The target is a RelE family toxin from a type II toxin-antitoxin system of Sutterellaceae, and the sequence used here may cover just one domain. Its binding site spans a strand, the neighboring helical surface and a short loop.

Target sequence: MATPVYQVSFSPEFEEKFNSLPVDIQAAAGKAIQKLLQGLHTSIRLHRYASVQPPYWVFDALSNHSYQISCRREENTFTLLDIGTHKQIEKRSRK

Starting minibinder, 64 residues: SEIIRGNQMLVNQLEARAAENKQIVADDKSESRRSRRKKARTRGFIAALLDFAALIKEVIAGFQ

Backbone model:
Amino acid sequence: MATPVYQVSFSPEFEEKFNSLPVDIQAAAGKAIQKLLQGLHTSIRLHRYASVQPPYWVFDALSNHSYQISCRREENTFTLLDIGTHKQIEKRSRK
Amino acid sequence: SEIIRGNQMLVNQLEARAAENKQIVADDKSESRRSRRKKARTRGFIAALLDFAALIKEVIAGFQ
């Protein structure tokens, strides 16, 4: 089996939230997404958050764990859904 | 495809944000230590945004 090739797409909701963020958070998010595509998933704490319905995948945008990116994962393809604090993402995921 | 269109829109927005911040740095005439540090951080963020845009462009190329 070949080494996984990861892919990413950006939902309109992610784009909207991302564009409203300060430039330092945008820069950190870009670096985290680069690590996602490189397969460095432990370093960004990629994990499935199943305490809500529907469950979603989430990883850190900042090393201090204050900002996260949520995504839908289908094998090696990630659709980025939201970016914000843990509380913000959880609240908006319930809609 | 919708994925390619969304990714291209994000590239455009990243480049626009980088250009905006380049202008903010150019317009700030302060020479204080605090201002020099802020400008250096902002230049770092500009570079990071452009690296991210380049990554997305490679993702787009992979879909084609």
């Amino acid at each position: 089996m070949a080494t996984p090739v990861y892919q990413v797409s950006f939902s309109p909701e992610f784009e909207e939230k991302f564009n409203s963020l300060p430039v330092d958070i945008q820069a950190a998010a870009g670096k985290a997404i680069q690590k996602l595509l490189q397969g460095l998933h432990t370093s960004i704490r990629l994990h499935r958050y199943a305490s809500v319905q529907p469950p979603y995948w989430v990883f850190d945008a900042l090393s201090n764990h204050s900002y996260q990116i949520s995504c839908r994962r289908e094998e090696n393809t990630f659709t980025l859904l939201d970016i914000g604090t843990h509380k913000q993402i959880e609240k908006r995921s319930r809609k | 495809s919708e994925i390619i269109r969304g990714n291209q829109m994000l590239v455009n927005q990243l480049e626009a944000r980088a250009a905006e911040n380049k202008q903010i740095v150019a317009d700030d005439k302060s020479e204080s230590r605090r201002s020099r540090r802020k400008k250096a951080r902002t230049r770092g963020f500009i570079a990071a945004l452009l690296d991210f845009a380049a990554l997305i462009k490679e993702v787009i190329a992979g879909f084609q």

On the target, the strand supplies Ser9 and Phe10, and the loop Leu21. The helices mix nonpolar residues such as Phe18, Val23, Ala27 and Leu37 with the polar Asn19, Asp24, Gln26 and Gln34. The binder meets this surface with two helices. All structures and binding changes described here come from a computational model that judges predicted interfaces, and none is measured. Each variant is compared with the reference, meaning the best design up to that point.

R17K changes an arginine on the binder's first helix that lies against target Val23 and hydrogen bonds to target Gln26 and the backbone of target Leu21. In the prediction, the swap appears to compromise binding, and the starting design remains the reference. The variant cannot be placed reliably on the target, so its contacts are unknown. Since lysine keeps the positive charge, the likely loss is arginine's longer reach and its forked set of hydrogen bond donors.

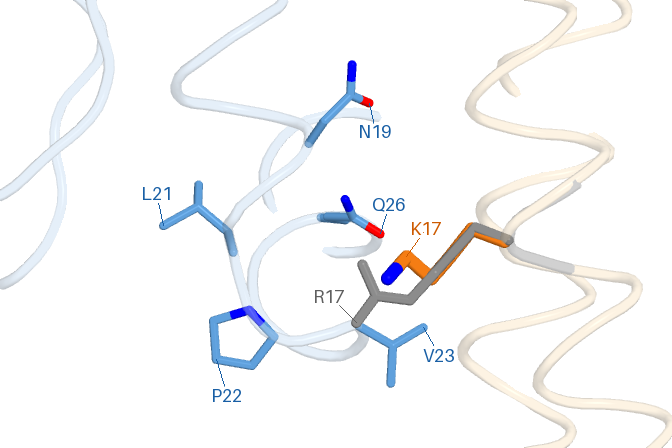
R17K overlaid on the reference pose near target Asn19, Leu21, Val23 and Gln26, with the old side chain gray, the new one orange and target residues blue. The close-ups each come from a single predicted structure, whose polar contacts are dashed; only those that persist from model to model count as bonds in the text.

On the binder's second helix, L49I replaces a leucine resting on target Val23 and Gln26. The computed call on binding is unfavorable, and Leu49 stays. No dependable model of the complex emerges. Isoleucine has the same volume but branches next to the backbone, which may suit both the helix and this patch less well.

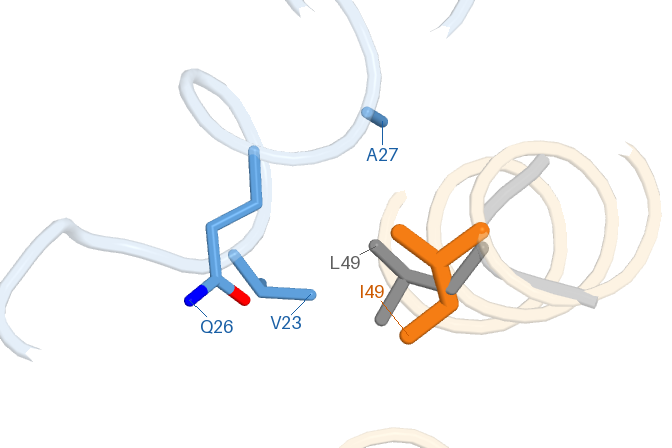
L49I overlaid on the reference pose, with target Val23, Gln26 and Ala27.

Q13L puts leucine in place of a first-helix glutamine that touches target Asn19 and hydrogen bonds to it. The model expects binding to fall, so the swap is dropped. The variant's placement is uncertain, but a leucine side chain cannot hydrogen bond and would plausibly leave the target's amide facing a nonpolar group.

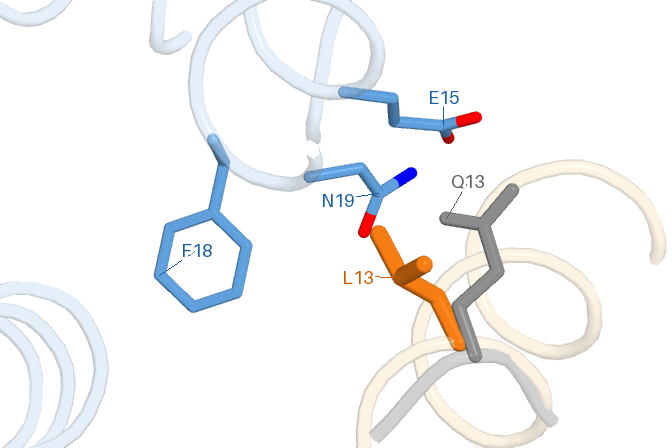
Q13L overlaid on the reference pose, with target Glu15, Phe18 and Asn19.

N21Y introduces an aromatic ring farther along the first helix, where the binder's asparagine only grazes target Val23. This variant is predicted to bind worse, and Asn21 is retained. There is no trustworthy arrangement to inspect, though the ring may be too bulky for this edge of the site.

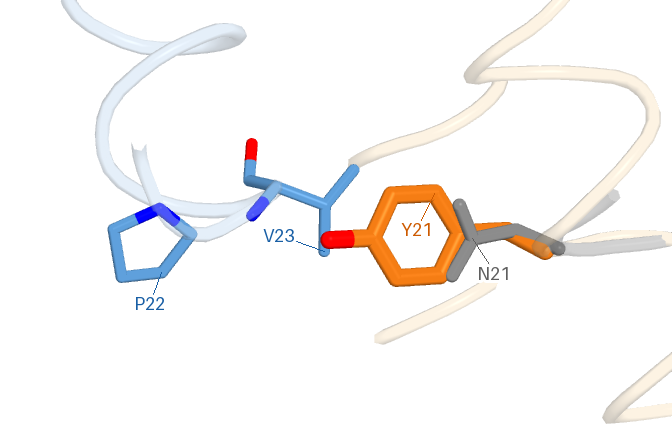
N21Y overlaid on the reference pose, with target Pro22 and Val23.

F45D trades a second-helix phenylalanine, which lies across target Val23, Asp24 and Ala27, for a small acidic residue. Our calculations indicate that it strongly favors complex formation, and the variant becomes the reference. Asp45 still meets target Asp24 and Ala27 but no longer reaches Val23. These contacts do not explain the gain, since neighboring aspartates would ordinarily repel. A longer-range attraction to the target's basic residues is one possibility.

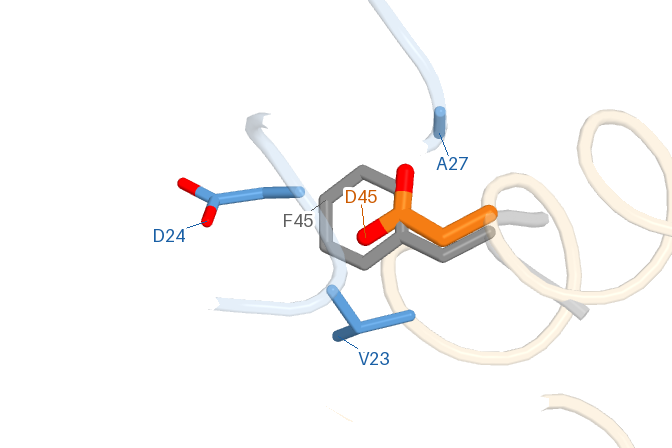
F45D beside target Val23, Asp24 and Ala27.

D45N turns that same aspartate, next to target Asp24 and Ala27, into its uncharged amide. As modelled, the swap appears to compromise binding severely, so Asp45 carries forward. The new contacts cannot be assigned with confidence. Because the two side chains are nearly the same size, the comparison suggests that the carboxylate itself matters, beyond any relief from removing the phenylalanine ring.

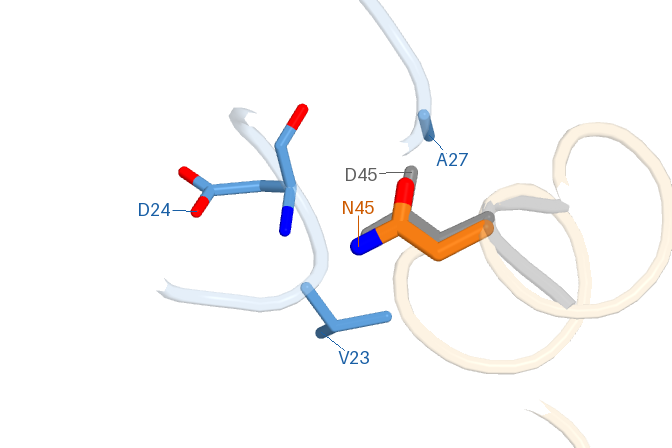
D45N overlaid on the reference pose, with target Val23, Asp24 and Ala27.

L55V shortens a second-helix leucine in contact with target Gln34 and Leu37. Its predicted effect on binding is neutral, and the reference is unchanged. Val55 still touches target Gln34 but falls short of Leu37, which suggests that leucine's extra nonpolar contact brings little net benefit.

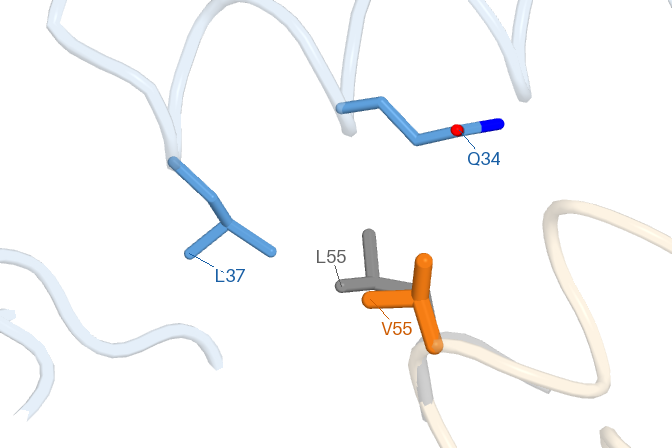
L55V beside target Gln34 and Leu37.

N21V places a small nonpolar residue at binder Asn21, which in the current reference sits against target Val23. The model expects binding to hold, and the swap is not adopted. Valine makes the same contact, while binder Arg17 loses its hydrogen bonds to target Gln26 and the Leu21 backbone. Better nonpolar packing may offset that loss, or those particular bonds may be only part of what arginine contributes.

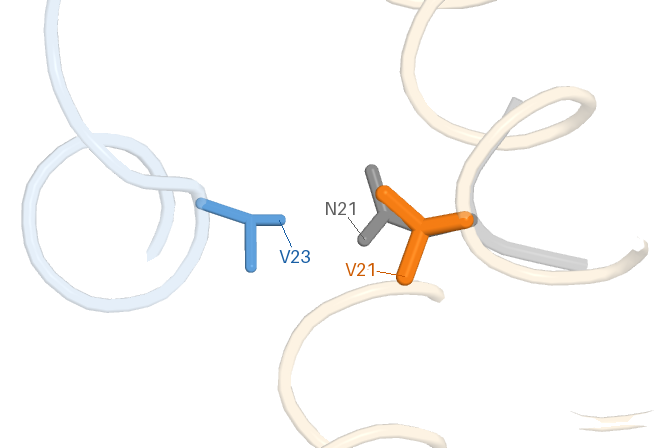
N21V beside target Val23.

I56S exchanges a second-helix isoleucine that leans on target Phe10 for a small polar residue. The resulting interface is predicted to bind far worse, so Ile56 stays. Serine hardly reaches the ring. The likely cost is the loss of nonpolar cover over an aromatic residue that both binder helices help to bury.

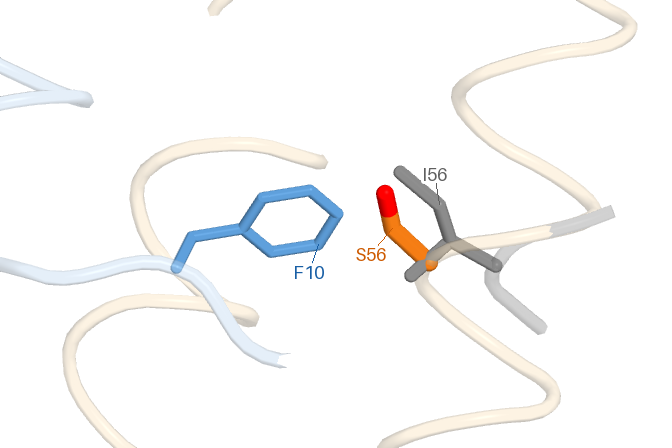
I56S beside target Phe10.

L55S brings serine to the adjacent position, replacing the leucine that meets target Gln34 and Leu37. The calculations indicate that it greatly favors complex formation, and F45D/L55S becomes the reference. Ser55 hydrogen bonds to target Gln34. Binder Phe52 now also touches that glutamine, and binder Val59 reaches target Leu37. Since shortening to valine makes no clear difference, the gain probably reflects the hydroxyl's polar pairing, perhaps helped by a closer fit of its neighbors.

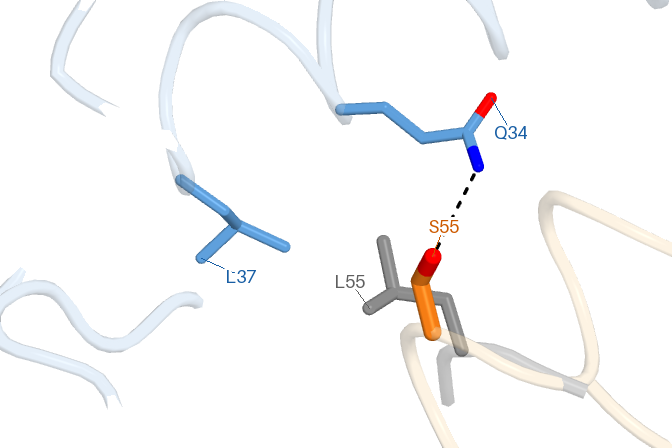
L55S beside target Gln34 and Leu37.

F52Y adds a hydroxyl to the second-helix ring that sits among target Phe10, Phe18, Gly30, Ile33 and Gln34. In the prediction, this appears to weaken binding sharply, and Phe52 is kept. The model settles on no reliable complex. The pocket is largely nonpolar, so a hydroxyl would probably lack room, or would have to shed water without finding a partner.

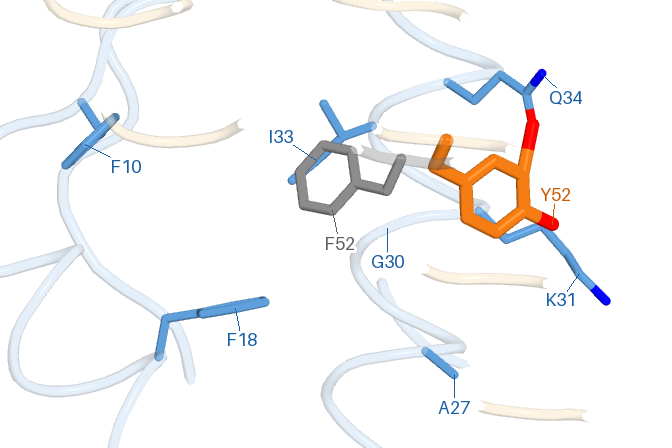
F52Y overlaid on the reference pose, with target Phe10, Phe18, Gly30, Ile33 and Gln34.

M9R replaces a first-helix methionine that just brushes target Glu15. The computed call on binding is favorable, making M9R/F45D/L55S the reference. Arg9 forms a salt bridge with that glutamate, while binder Gln13 loses its hydrogen bond to target Asn19. Turning a marginal contact into a charge pair seems to outweigh the lost bond.

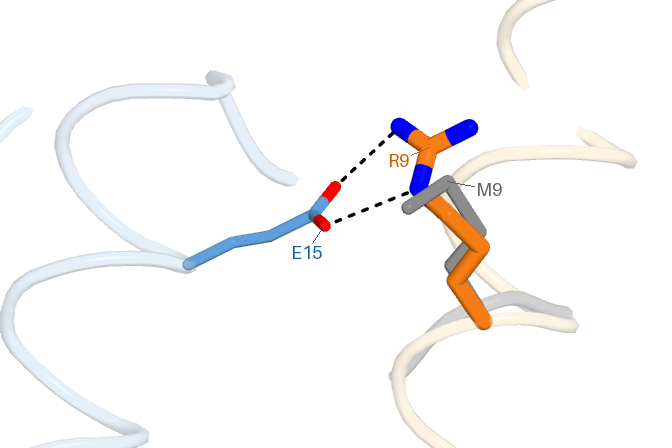
M9R beside target Glu15.

L10M gives a more flexible side chain to the first-helix position that contacts target Phe10 and Phe18. The model expects binding to stay about level, and Leu10 remains. Methionine keeps both contacts and adds target Phe14 and Glu15, while binder Leu49 loses touch with target Ala27. The wider reach may be balanced by that loss and by the cost of ordering a flexible chain.

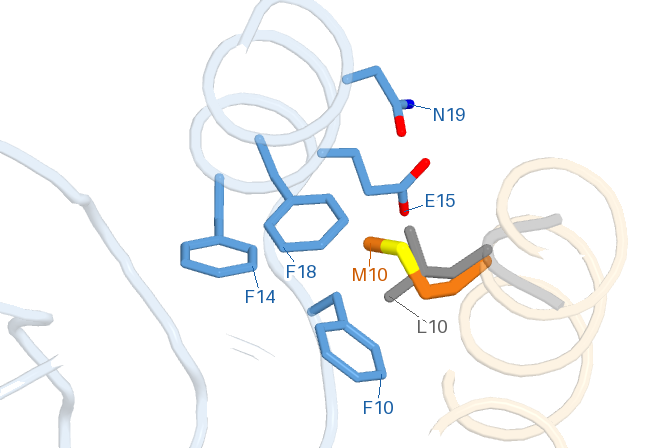
L10M among target Phe10, Phe14, Glu15 and Phe18.

I3R puts a charge near the binder's amino terminus, where isoleucine rests on target Ser9. The variant is predicted to bind much as the reference does and is not carried forward. Arg3 keeps the contact without forming a salt bridge, and binder Val59 picks up target Gln7. An added positive charge seems to offer little here without a direct acidic partner.

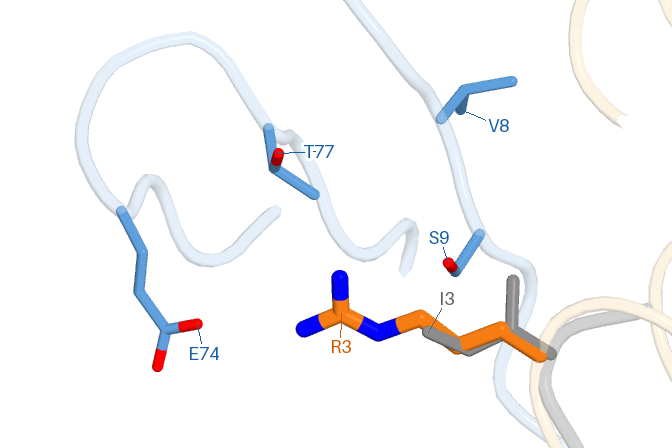
I3R with target Val8, Ser9, Glu74 and Thr77.

L14W enlarges a first-helix leucine that abuts target Phe18. Our calculations indicate that it strongly disfavors complex formation, so Leu14 stays. Tryptophan touches target Phe10 and Phe18 and hydrogen bonds to target Asn19, and binder Leu10, Gln13 and Arg17 gain interactions too. However, packing is lost between binder Leu10 and target Phe18, binder Gln13 and target Asn19, and binder Asn21 and target Val23. The large ring probably disturbs the seating of the helix more than its new contacts can repay.

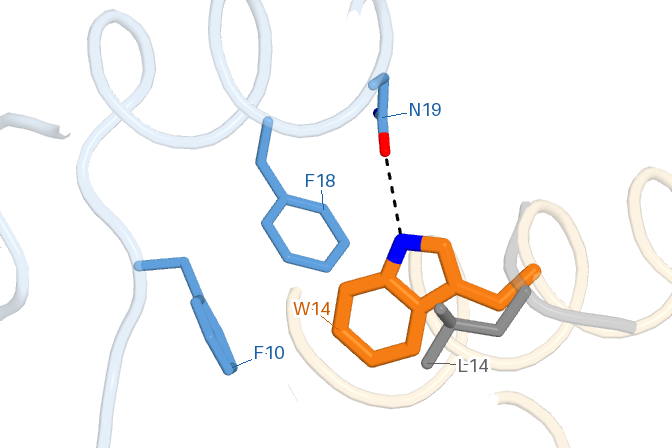
L14W beside target Phe10, Phe18 and Asn19.

L49F sets an aromatic ring where the binder's leucine now meets target Val23, Gln26 and Ala27. As modelled, it appears to compromise binding heavily, and the reference stands. Phenylalanine keeps the same partners, binder Gln13 regains its hydrogen bond to target Asn19 at the expense of packing, and binder Asp45 reaches target Val23. Meanwhile binder Arg17 loses its bond to the target's Leu21 backbone, and binder Asn21 leaves target Val23. Together with L49I, this suggests a space fitted to leucine's shape.

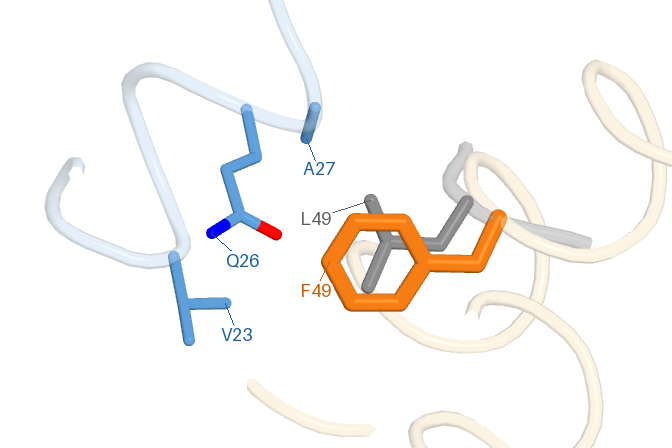
L49F beside target Val23, Gln26 and Ala27.

N21Q lengthens the binder's amide side chain next to target Val23 by one carbon. The predicted effect on binding is neutral, and Asn21 stays. Glutamine keeps the same contact. This position seems to accept modest side chains whether polar or not, with only the bulkier tyrosine faring worse.

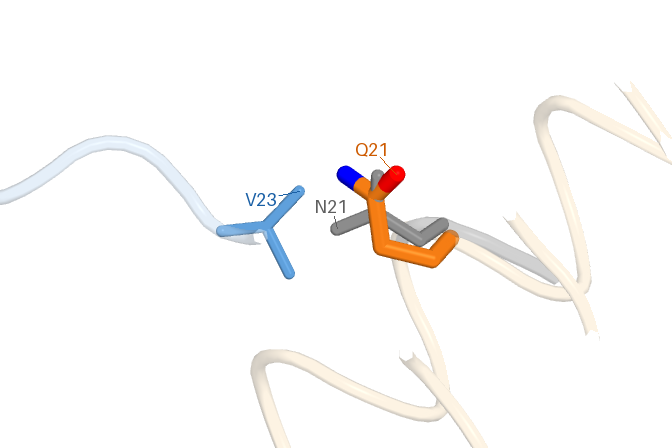
N21Q beside target Val23.

The best design overall is M9R/F45D/L55S. It is predicted to bind far better than the start, and its interface is modelled with confidence.

Final sequence: SEIIRGNQRLVNQLEARAAENKQIVADDKSESRRSRRKKARTRGDIAALLDFAASIKEVIAGFQ

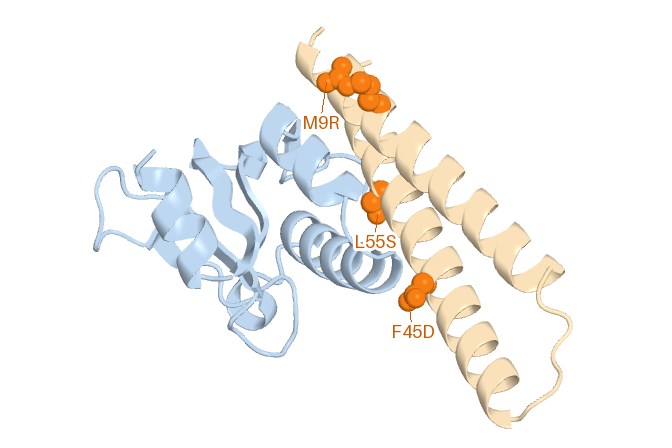
The whole final complex, with the target pale blue, the binder pale orange and the side chains of M9R/F45D/L55S as orange spheres.

The predictions favor a closely fitted nonpolar core over target Phe10 and Phe18, built from binder Leu10, Leu14, Phe52 and Ile56, with binder Leu49 covering target Val23, Gln26 and Ala27. Methionine is tolerated at binder position 10. The swaps to avoid are large rings at 14 or 49, isoleucine at 49, a ring hydroxyl at 52 and a small polar residue at 56. Extra contacts alone are a poor guide to predicted binding.

Around that core, the predictions favor specific polar side chains on the binder: arginine at 9 for target Glu15, glutamine over leucine at 13 for target Asn19, arginine over lysine at 17 for the target's backbone and Gln26, and serine at 55 for target Gln34. Binder position 45 does much better with aspartate than with phenylalanine or asparagine, although the contacts leave the reason open. Binder positions 3 and 21 appear more permissive, provided 21 is kept free of a bulky ring such as tyrosine.